# Designing a minibinder for HypA

The target is hydrogenase maturation factor HypA from Synechococcus sp.

Target sequence: MHETDMTRALIQTLRDWWQSQPGQPQIARVHLVVGQFTCVEPASLTFAYAAQTQGTFLQGSQLVIRETPLIAYCHPCGQEYKPEIGRRYACPNCGSPMEEIRSGRELKIDYIEIDYIECSTNFTPPAQPEVA

Starting binder sequence: MKKKGKSLNDLLKERIEKIEIKFAKKLLKKYSPEKLKKFPKEKRKELVKALKETREAAKNIKKNPDLFIIKASVFLPLLKKYEKELKKSQ

Co-folded model of the target and the binder:
């Protein structure tokens, strides 16, 4: 299944990056851009991510997905168009087959949100008197 | 923290490319014109044409992975559709 393999690749890539970072940053959210023409469904990817990150350095982190539309370019017409995924990929004006994709094949990390750990606290929590 | 995405994305892209190449090899090993003979002649010709175009695109998958995906996106749904129709007729 594509989502399972793609999720594993994402997590391996994040692990390599995380290991190269100073310290051990706590990752809060991973922002992905996922194109509509990738054969990867965002809900399935999110589900696989939650399952595969349990017990890892990504535990508790959230996958946040932004989708991009399928946009193609018709060279004979000199125009972009939006193919009908699963139905019709050819240019609706001239019938030329789809050969250049301008958007919709993305599967990439947009950015990573890290939780900062407070370096110090002068905070003394209120004591729970045990007596005395 | 956002400035590391380009190097990260180079690594991710390489891993995704390997997954896509592995998928292409598996698909083309699983299907051949002979394995499509079970379909009626008109549907078989359409499937064989789509499969041959997918095989041709796969020859340059590293240079043009989008073309392979385009051709596979024609072949696989068509195959699934005609497999369902074959089961209904039997």
């Amino acid at each position: 299944m594509h989502e399972t393999d793609m999720t594993r690749a994402l997590i391996q890539t994040l692990r390599d990056w995380w290991q190269s970072q100073p310290g051990q940053p706590q990752i809060a959210r991973v922002h992905l851009v996922v194109g509509q023409f990738t054969c990867v469904e965002p809900a399935s990817l999110t589900f696989a991510y939650a399952a595969q990150t349990q017990g890892t350095f990504l535990q508790g982190s959230q996958l946040v997905i932004r989708e991009t539309p399928l946009i193609a370019y018709c060279h004979p017409c000199g125009q972009e168009y939006k193919p009908e995924i699963g139905r019709r990929y050819a240019c609706p004006n001239c019938g030329s087959p789809m050969e250049e994709i301008r958007s919709g094949r993305e599967l990439k990390i947009d950015y990573i949100e890290i939780d900062y750990i407070e370096c110090s606290t002068n905070f003394t929590p209120p004591a729970q008197p045990e007596v005395a | 923290m956002k400035k590391k995405g380009k190097s990260l994305n180079d690594l991710l892209k390489e891993r995704i490319e390997k997954i896509e190449i592995k998928f292409a090899k598996k698909l083309l090993k699983k299907y051949s014109p002979e394995k499509l003979k079970k379909f009626p002649k008109e549907k078989r010709k359409e499937l064989v044409k789509a499969l041959k175009e997918t095989r041709e695109a796969a020859k340059n998958i590293k240079k043009n992975p989008d073309l392979f995906i385009i051709k596979a996106s024609v072949f696989l749904p068509l195959l699934k559709k005609y497999e369902k129709e074959l089961k209904k007729s039997q």

All structures and binding outcomes here are computed predictions, not experimental measurements.

## Helix 1 and the target's helical face

The first variant is Arg15→Met, in binder helix 1. The arginine lies against target Ala9 and Gln12, hydrogen-bonds to Thr13 and forms a salt bridge with Asp16. This variant is expected to be a weaker binder than the starting design, which remains the baseline. Methionine keeps the Ala9 and Gln12 contacts but neither polar interaction, suggesting that a neutral chain is a poor partner for acidic Asp16.

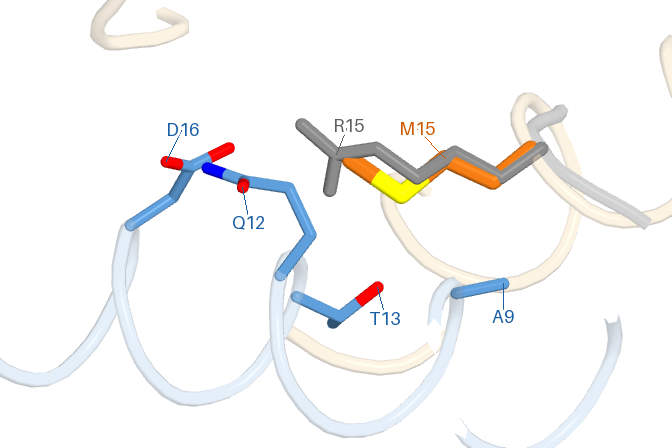
Arg15→Met near Ala9, Gln12, Thr13 and Asp16, with the old side chain gray, the new one orange and target residues blue. These views use one predicted model apiece and draw its polar contacts as dashes; only those that persist from model to model count as bonds in the text.

Next comes Asn9→Glu + Arg15→Trp + Ser73→Leu. Besides replacing the arginine, it changes Asn9, which touches target Lys108 and Ile109 and hydrogen-bonds to the latter's backbone, and Ser73 in helix 4, which meets target Phe37. A much weaker binder is expected. No reliable pose emerges, so neither new contacts nor individual effects can be assigned.

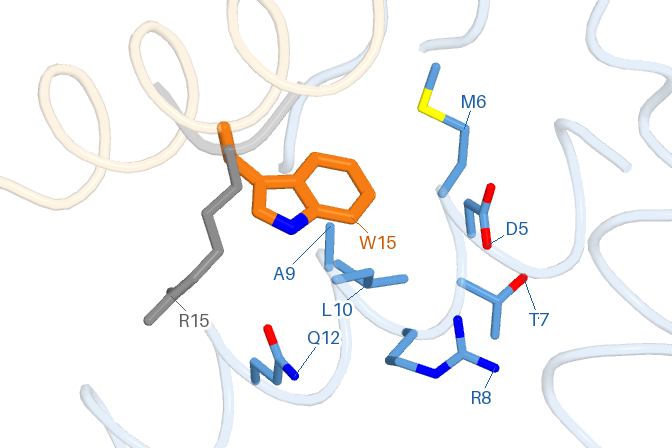
Arg15→Trp, laid onto the earlier pose, near target Asp5, Met6, Arg8, Ala9 and Gln12.

In Asp10→Glu + Ile16→Thr + Lys43→His, only Ile16 starts with steady contacts, to target Met6 and Leu107. Predicted binding is about the same, and the baseline stays. Threonine reaches both partners, while Glu10 and His43 find none, so this hydrophobic patch seems to tolerate a smaller side chain.

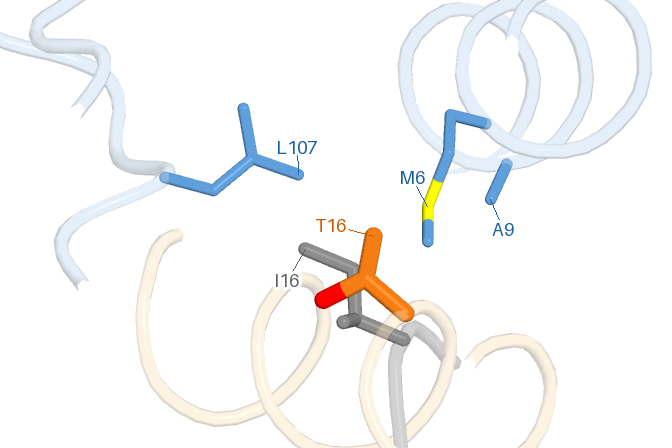
Ile16→Thr beside target Met6, Ala9 and Leu107.

## The N-terminal loop and helix 1

Lys3→Asn changes a binder loop residue with no lasting target contact. The variant is expected to bind about as well as the baseline. Asparagine makes no steady contact either, which probably explains why the lost charge matters little.

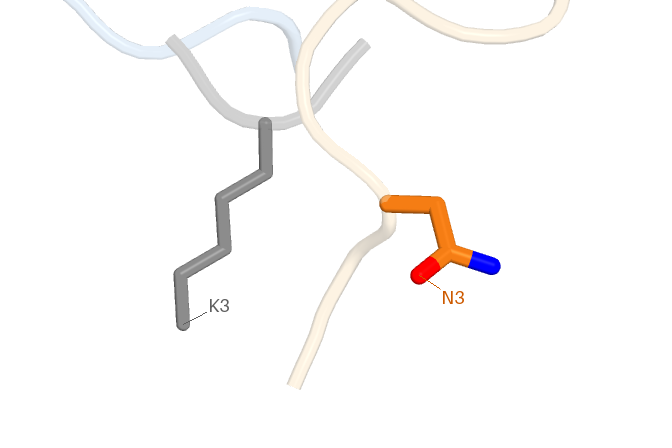
Lys3→Asn, with the old binder laid onto the new pose and no target residue close enough to draw.

Leu8→Tyr replaces a helix 1 residue nestled against target Thr13, Trp17 and Ile109. Expected binding is essentially unchanged. Tyrosine keeps Trp17 and Ile109 and trades Thr13 for Ile112; the patch apparently accepts a ring without rewarding it.

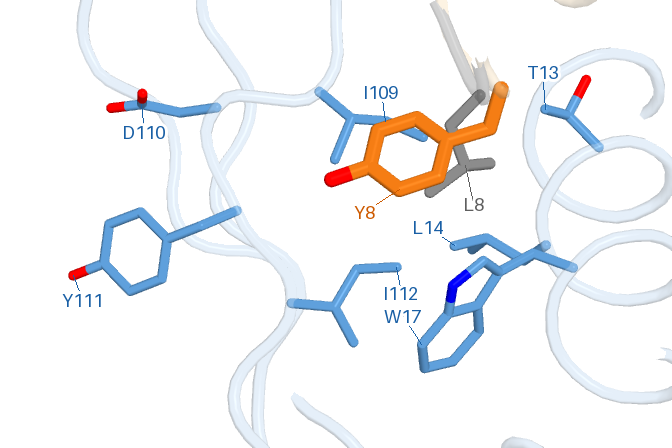
Leu8→Tyr among target Thr13, Trp17, Ile109 and Ile112.

Lys4→Arg alters another binder loop position without a regular partner. The prediction is again a comparable binder. Arginine preserves the charge and forms no stable contact, so the baseline is retained.

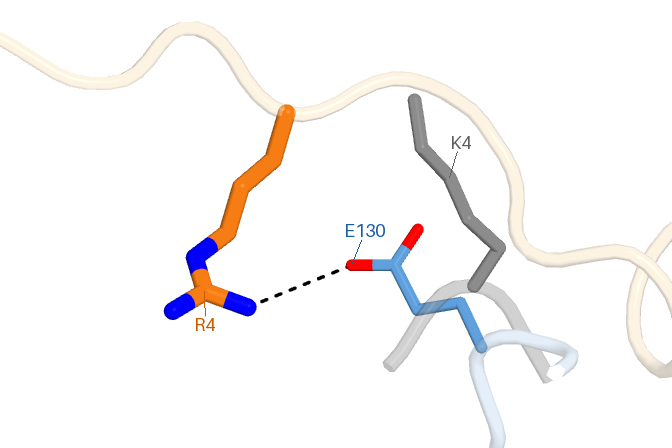
Lys4→Arg near target Glu130, with the old binder laid onto the new pose.

Arg15→Asn returns to the binder residue that bonds with target Thr13 and Asp16. The result is expected to be a weaker binder. Asparagine retains the Thr13 hydrogen bond and the Ala9 contact but loses Gln12 and the salt bridge, while binder Leu12 lets go of Ala9. A hydrogen bond alone seems unable to replace a long, positive side chain.

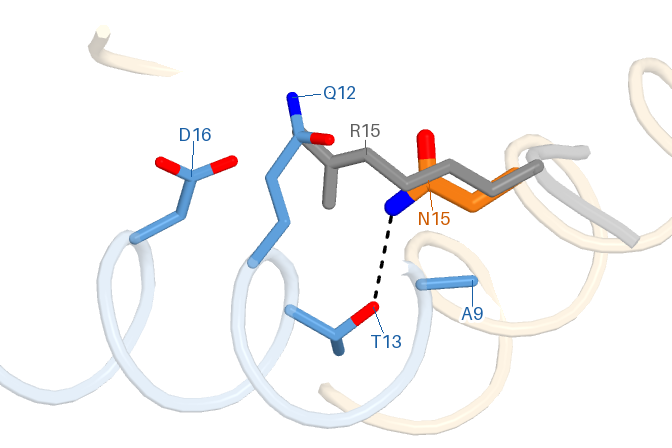
Arg15→Asn beside target Ala9, Gln12, Thr13 and Asp16.

Asn9→Pro + Ile16→Leu + Ile69→Ala changes the binder's contacts with target Lys108 and Ile109, Met6 and Leu107, and Phe37 and Arg105, respectively. Predicted binding holds roughly level, and the baseline stands. Proline gives up the backbone hydrogen bond and touches target Val131 instead, leucine adds Met1, and alanine keeps only Arg105. Gains may offset losses, but the substitutions cannot be separated.

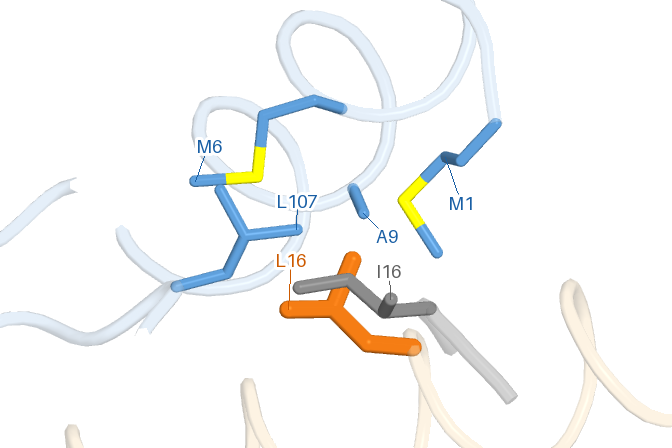
Ile16→Leu with target Met1, Met6, Ala9 and Leu107.

Leu8→Phe + Arg15→Ala + Ile19→Val falls entirely within helix 1, where Leu8 meets the target's Trp17 patch, Arg15 pairs with Asp16, and Ile19 rests on Asp5 and Met6. This combination is expected to be a much weaker binder. The pose shifts: phenylalanine adds target Leu14, Ile112 and Pro129, valine keeps its partners, and alanine only grazes Ala9. Losing Arg15 plausibly contributes, given the single substitutions there, but may not explain the whole drop.

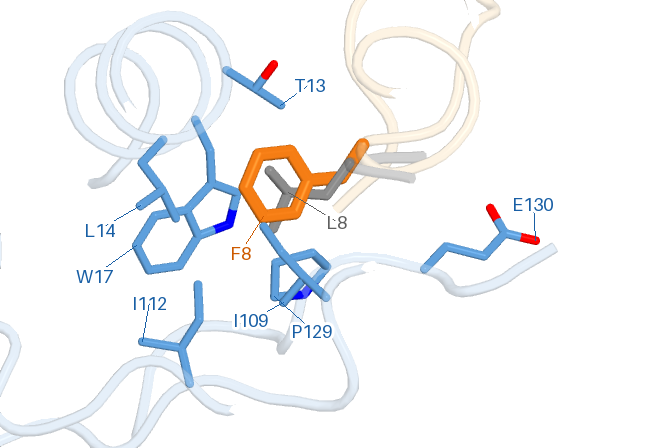
Leu8→Phe among target Thr13, Leu14, Trp17, Ile109, Ile112 and Pro129.

Asn9→Glu now appears alone, replacing the residue that touches target Lys108 and hydrogen-bonds to the Ile109 backbone. A weaker binder is expected. Glutamate merely brushes Lys108 and forms no salt bridge. Its charge may suit this strand edge poorly; the missing hydrogen bond is an incomplete explanation, since the proline variant also lacks it.

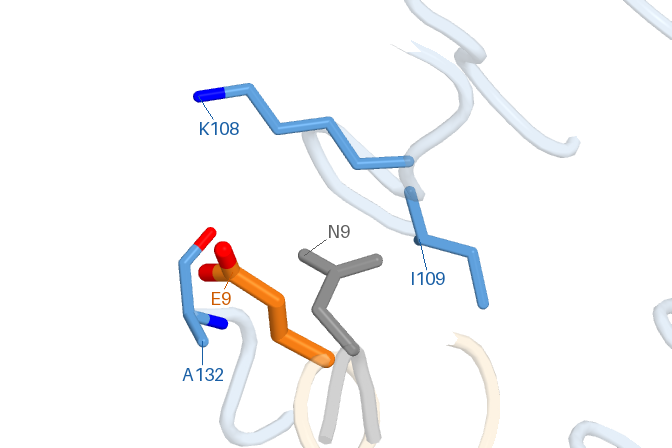
Asn9→Glu near target Lys108, Ile109 and Ala132.

## Helices 1 and 4 across the interface

In Ala24→Gly + Asp66→Glu + Lys81→Tyr, only Asp66, in helix 4, starts with steady contacts: it touches target Ile101 and forms a salt bridge with Arg105. The variant is expected to be a stronger binder and becomes the baseline, carrying all three substitutions forward. None of the new residues holds a steady target contact here. Binder Val74 gains target Phe37, but Ile69 loses it, and binder Leu12 and Arg15 lose Ala9. The contacts do not explain the gain, and no single substitution can be credited.

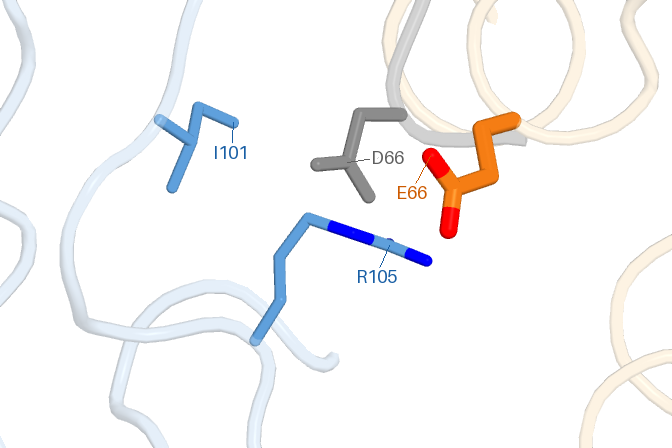
Asp66→Glu beside target Ile101 and Arg105.

Arg15→Lys replaces an arginine that now touches target Gln12 and still bonds with Thr13 and Asp16. It is expected to bind about as well as the new baseline, which is kept. Lysine contacts only Ala9, without a steady salt bridge. Since methionine and asparagine fare worse, positive charge near Asp16 may matter more than a particular bond.

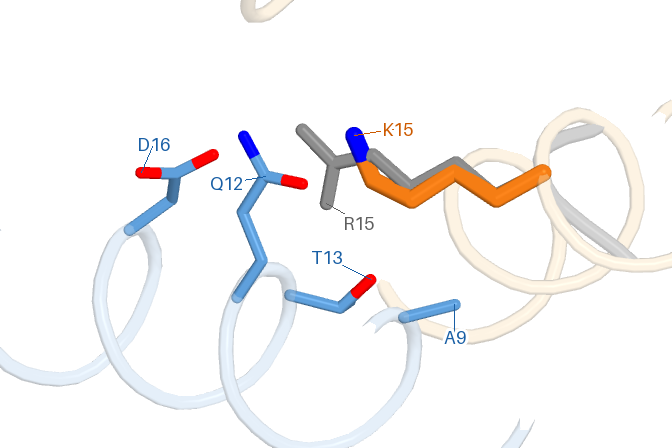
Arg15→Lys near target Ala9, Gln12, Thr13 and Asp16.

Leu11→Tyr + Lys71→Arg + Val74→Ile spans both helices. Leu11 touches target Thr13, Lys71 forms a salt bridge with Glu99, and Val74 lies against Phe37 and Tyr89. No clear change in binding is predicted, so none is adopted. Arginine keeps the salt bridge and hydrogen-bonds to the target's Met98 backbone, isoleucine adds Met98, and tyrosine hardly reaches Thr13. The conservative helix 4 changes seem to preserve what is already there.

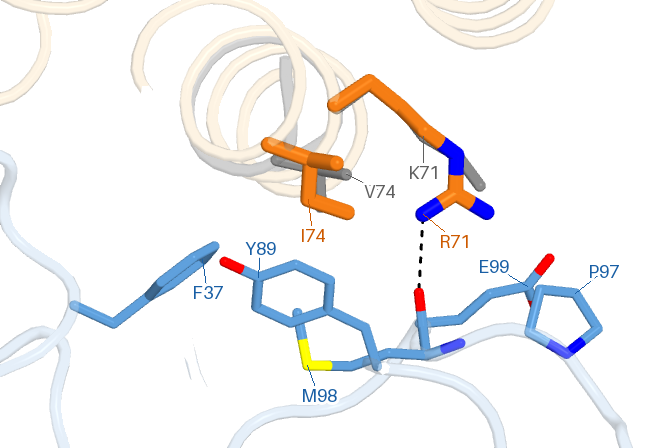
Val74→Ile and Lys71→Arg with target Phe37, Tyr89, Pro97, Met98 and Glu99.

Leu8→Ile reshapes the side chain touching target Thr13, Trp17, Ile109 and, in this baseline, Val131. An equivalent binder is expected. Isoleucine loses only Val131, and its similar hydrophobic bulk probably serves equally well.

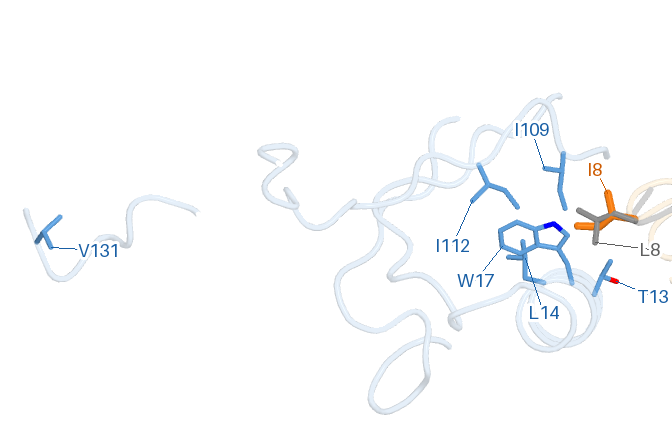
Leu8→Ile among target Thr13, Trp17, Ile109, Ile112 and Val131.

Pro77→Phe replaces a helix 4 proline that touches target Cys39. This variant is expected to be a stronger binder, and it becomes the baseline. Phenylalanine keeps Cys39 and reaches target Phe37, which binder Val74 releases. The ring probably covers this hydrophobic loop better, and removing proline may also steady the helix.

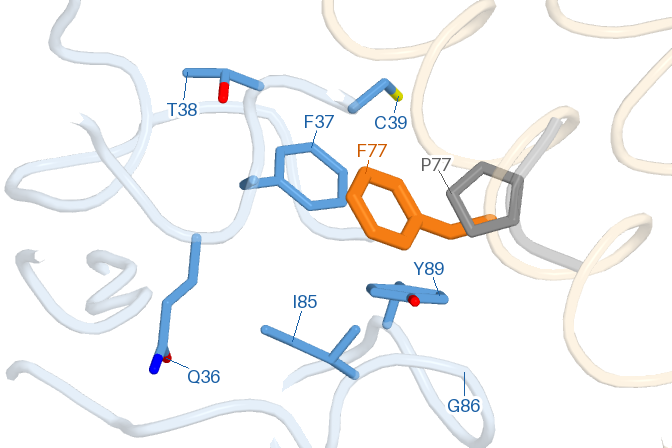
Pro77→Phe near target Gln36, Phe37, Thr38, Cys39, Ile85 and Tyr89.

Leu12→Met + Ile19→Phe + Ile69→Asn changes three hydrophobic residues. Leu12 sits among target Leu10, Thr13, Lys108 and Ile109, Ile19 meets Asp5 and Met6, and Ile69 skims Arg105. The prediction is a much weaker binder, so the baseline stays. Methionine trades Lys108 for Leu107, phenylalanine loses Met6, and asparagine remains marginal. A poorer fit along helix 1 is a possible cause, though no substitution is isolated.

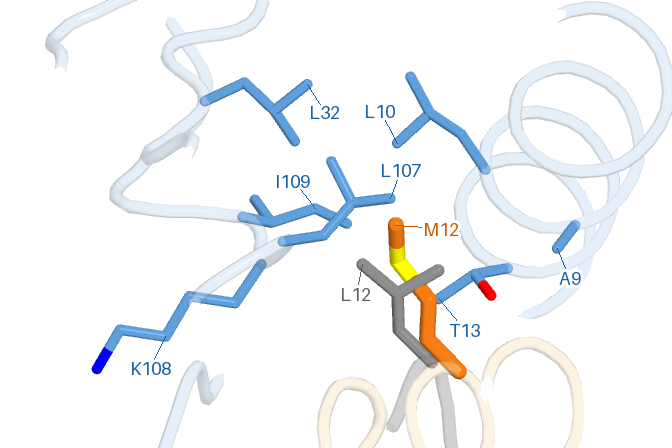
Leu12→Met among target Leu10, Thr13, Leu107, Lys108 and Ile109.

## What HypA wants from a binder

The best design carries Ala24→Gly + Asp66→Glu + Pro77→Phe + Lys81→Tyr and is expected to be a much stronger binder than the starting design, with a confidently modelled interface.

Final binder sequence: MKKKGKSLNDLLKERIEKIEIKFGKKLLKKYSPEKLKKFPKEKRKELVKALKETREAAKNIKKNPELFIIKASVFLFLLKYYEKELKKSQ

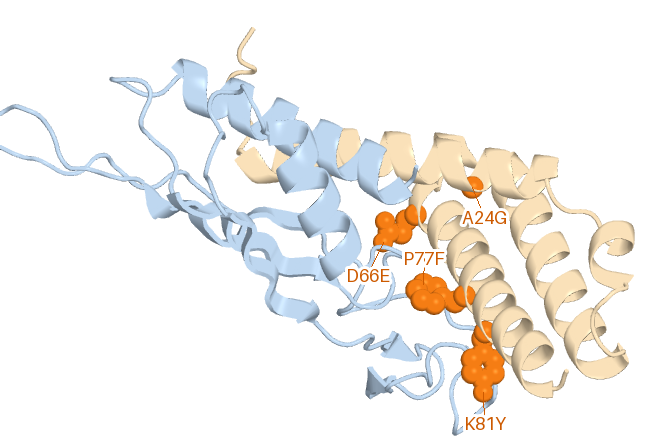
The final complex, with the target pale blue, the binder pale orange and side chains that differ from the start as orange spheres.

On binder helix 1, the predictions favor hydrophobic Leu8, Leu12, Ile16 and Ile19 against the target surface formed by Met6, Leu10, Trp17, Leu107 and Ile109. Position 8 also accepts isoleucine or tyrosine. Position 15 favors arginine or lysine near target Asp16, and Asn9 suits the exposed Ile109 backbone.

On helix 4, they favor phenylalanine at 77 against target Phe37 and Cys39, supported by binder Ile70 on Ile101 and Val74 on Tyr89. In the final model, binder Glu20 and Glu66 pair with target Arg105, and binder Lys71 with Glu99. Gly24, Glu66 and Tyr81 are supported only as a set.

The predictions argue against a neutral residue at binder position 15, glutamate at 9, and the combination of Met12, Phe19 and Asn69.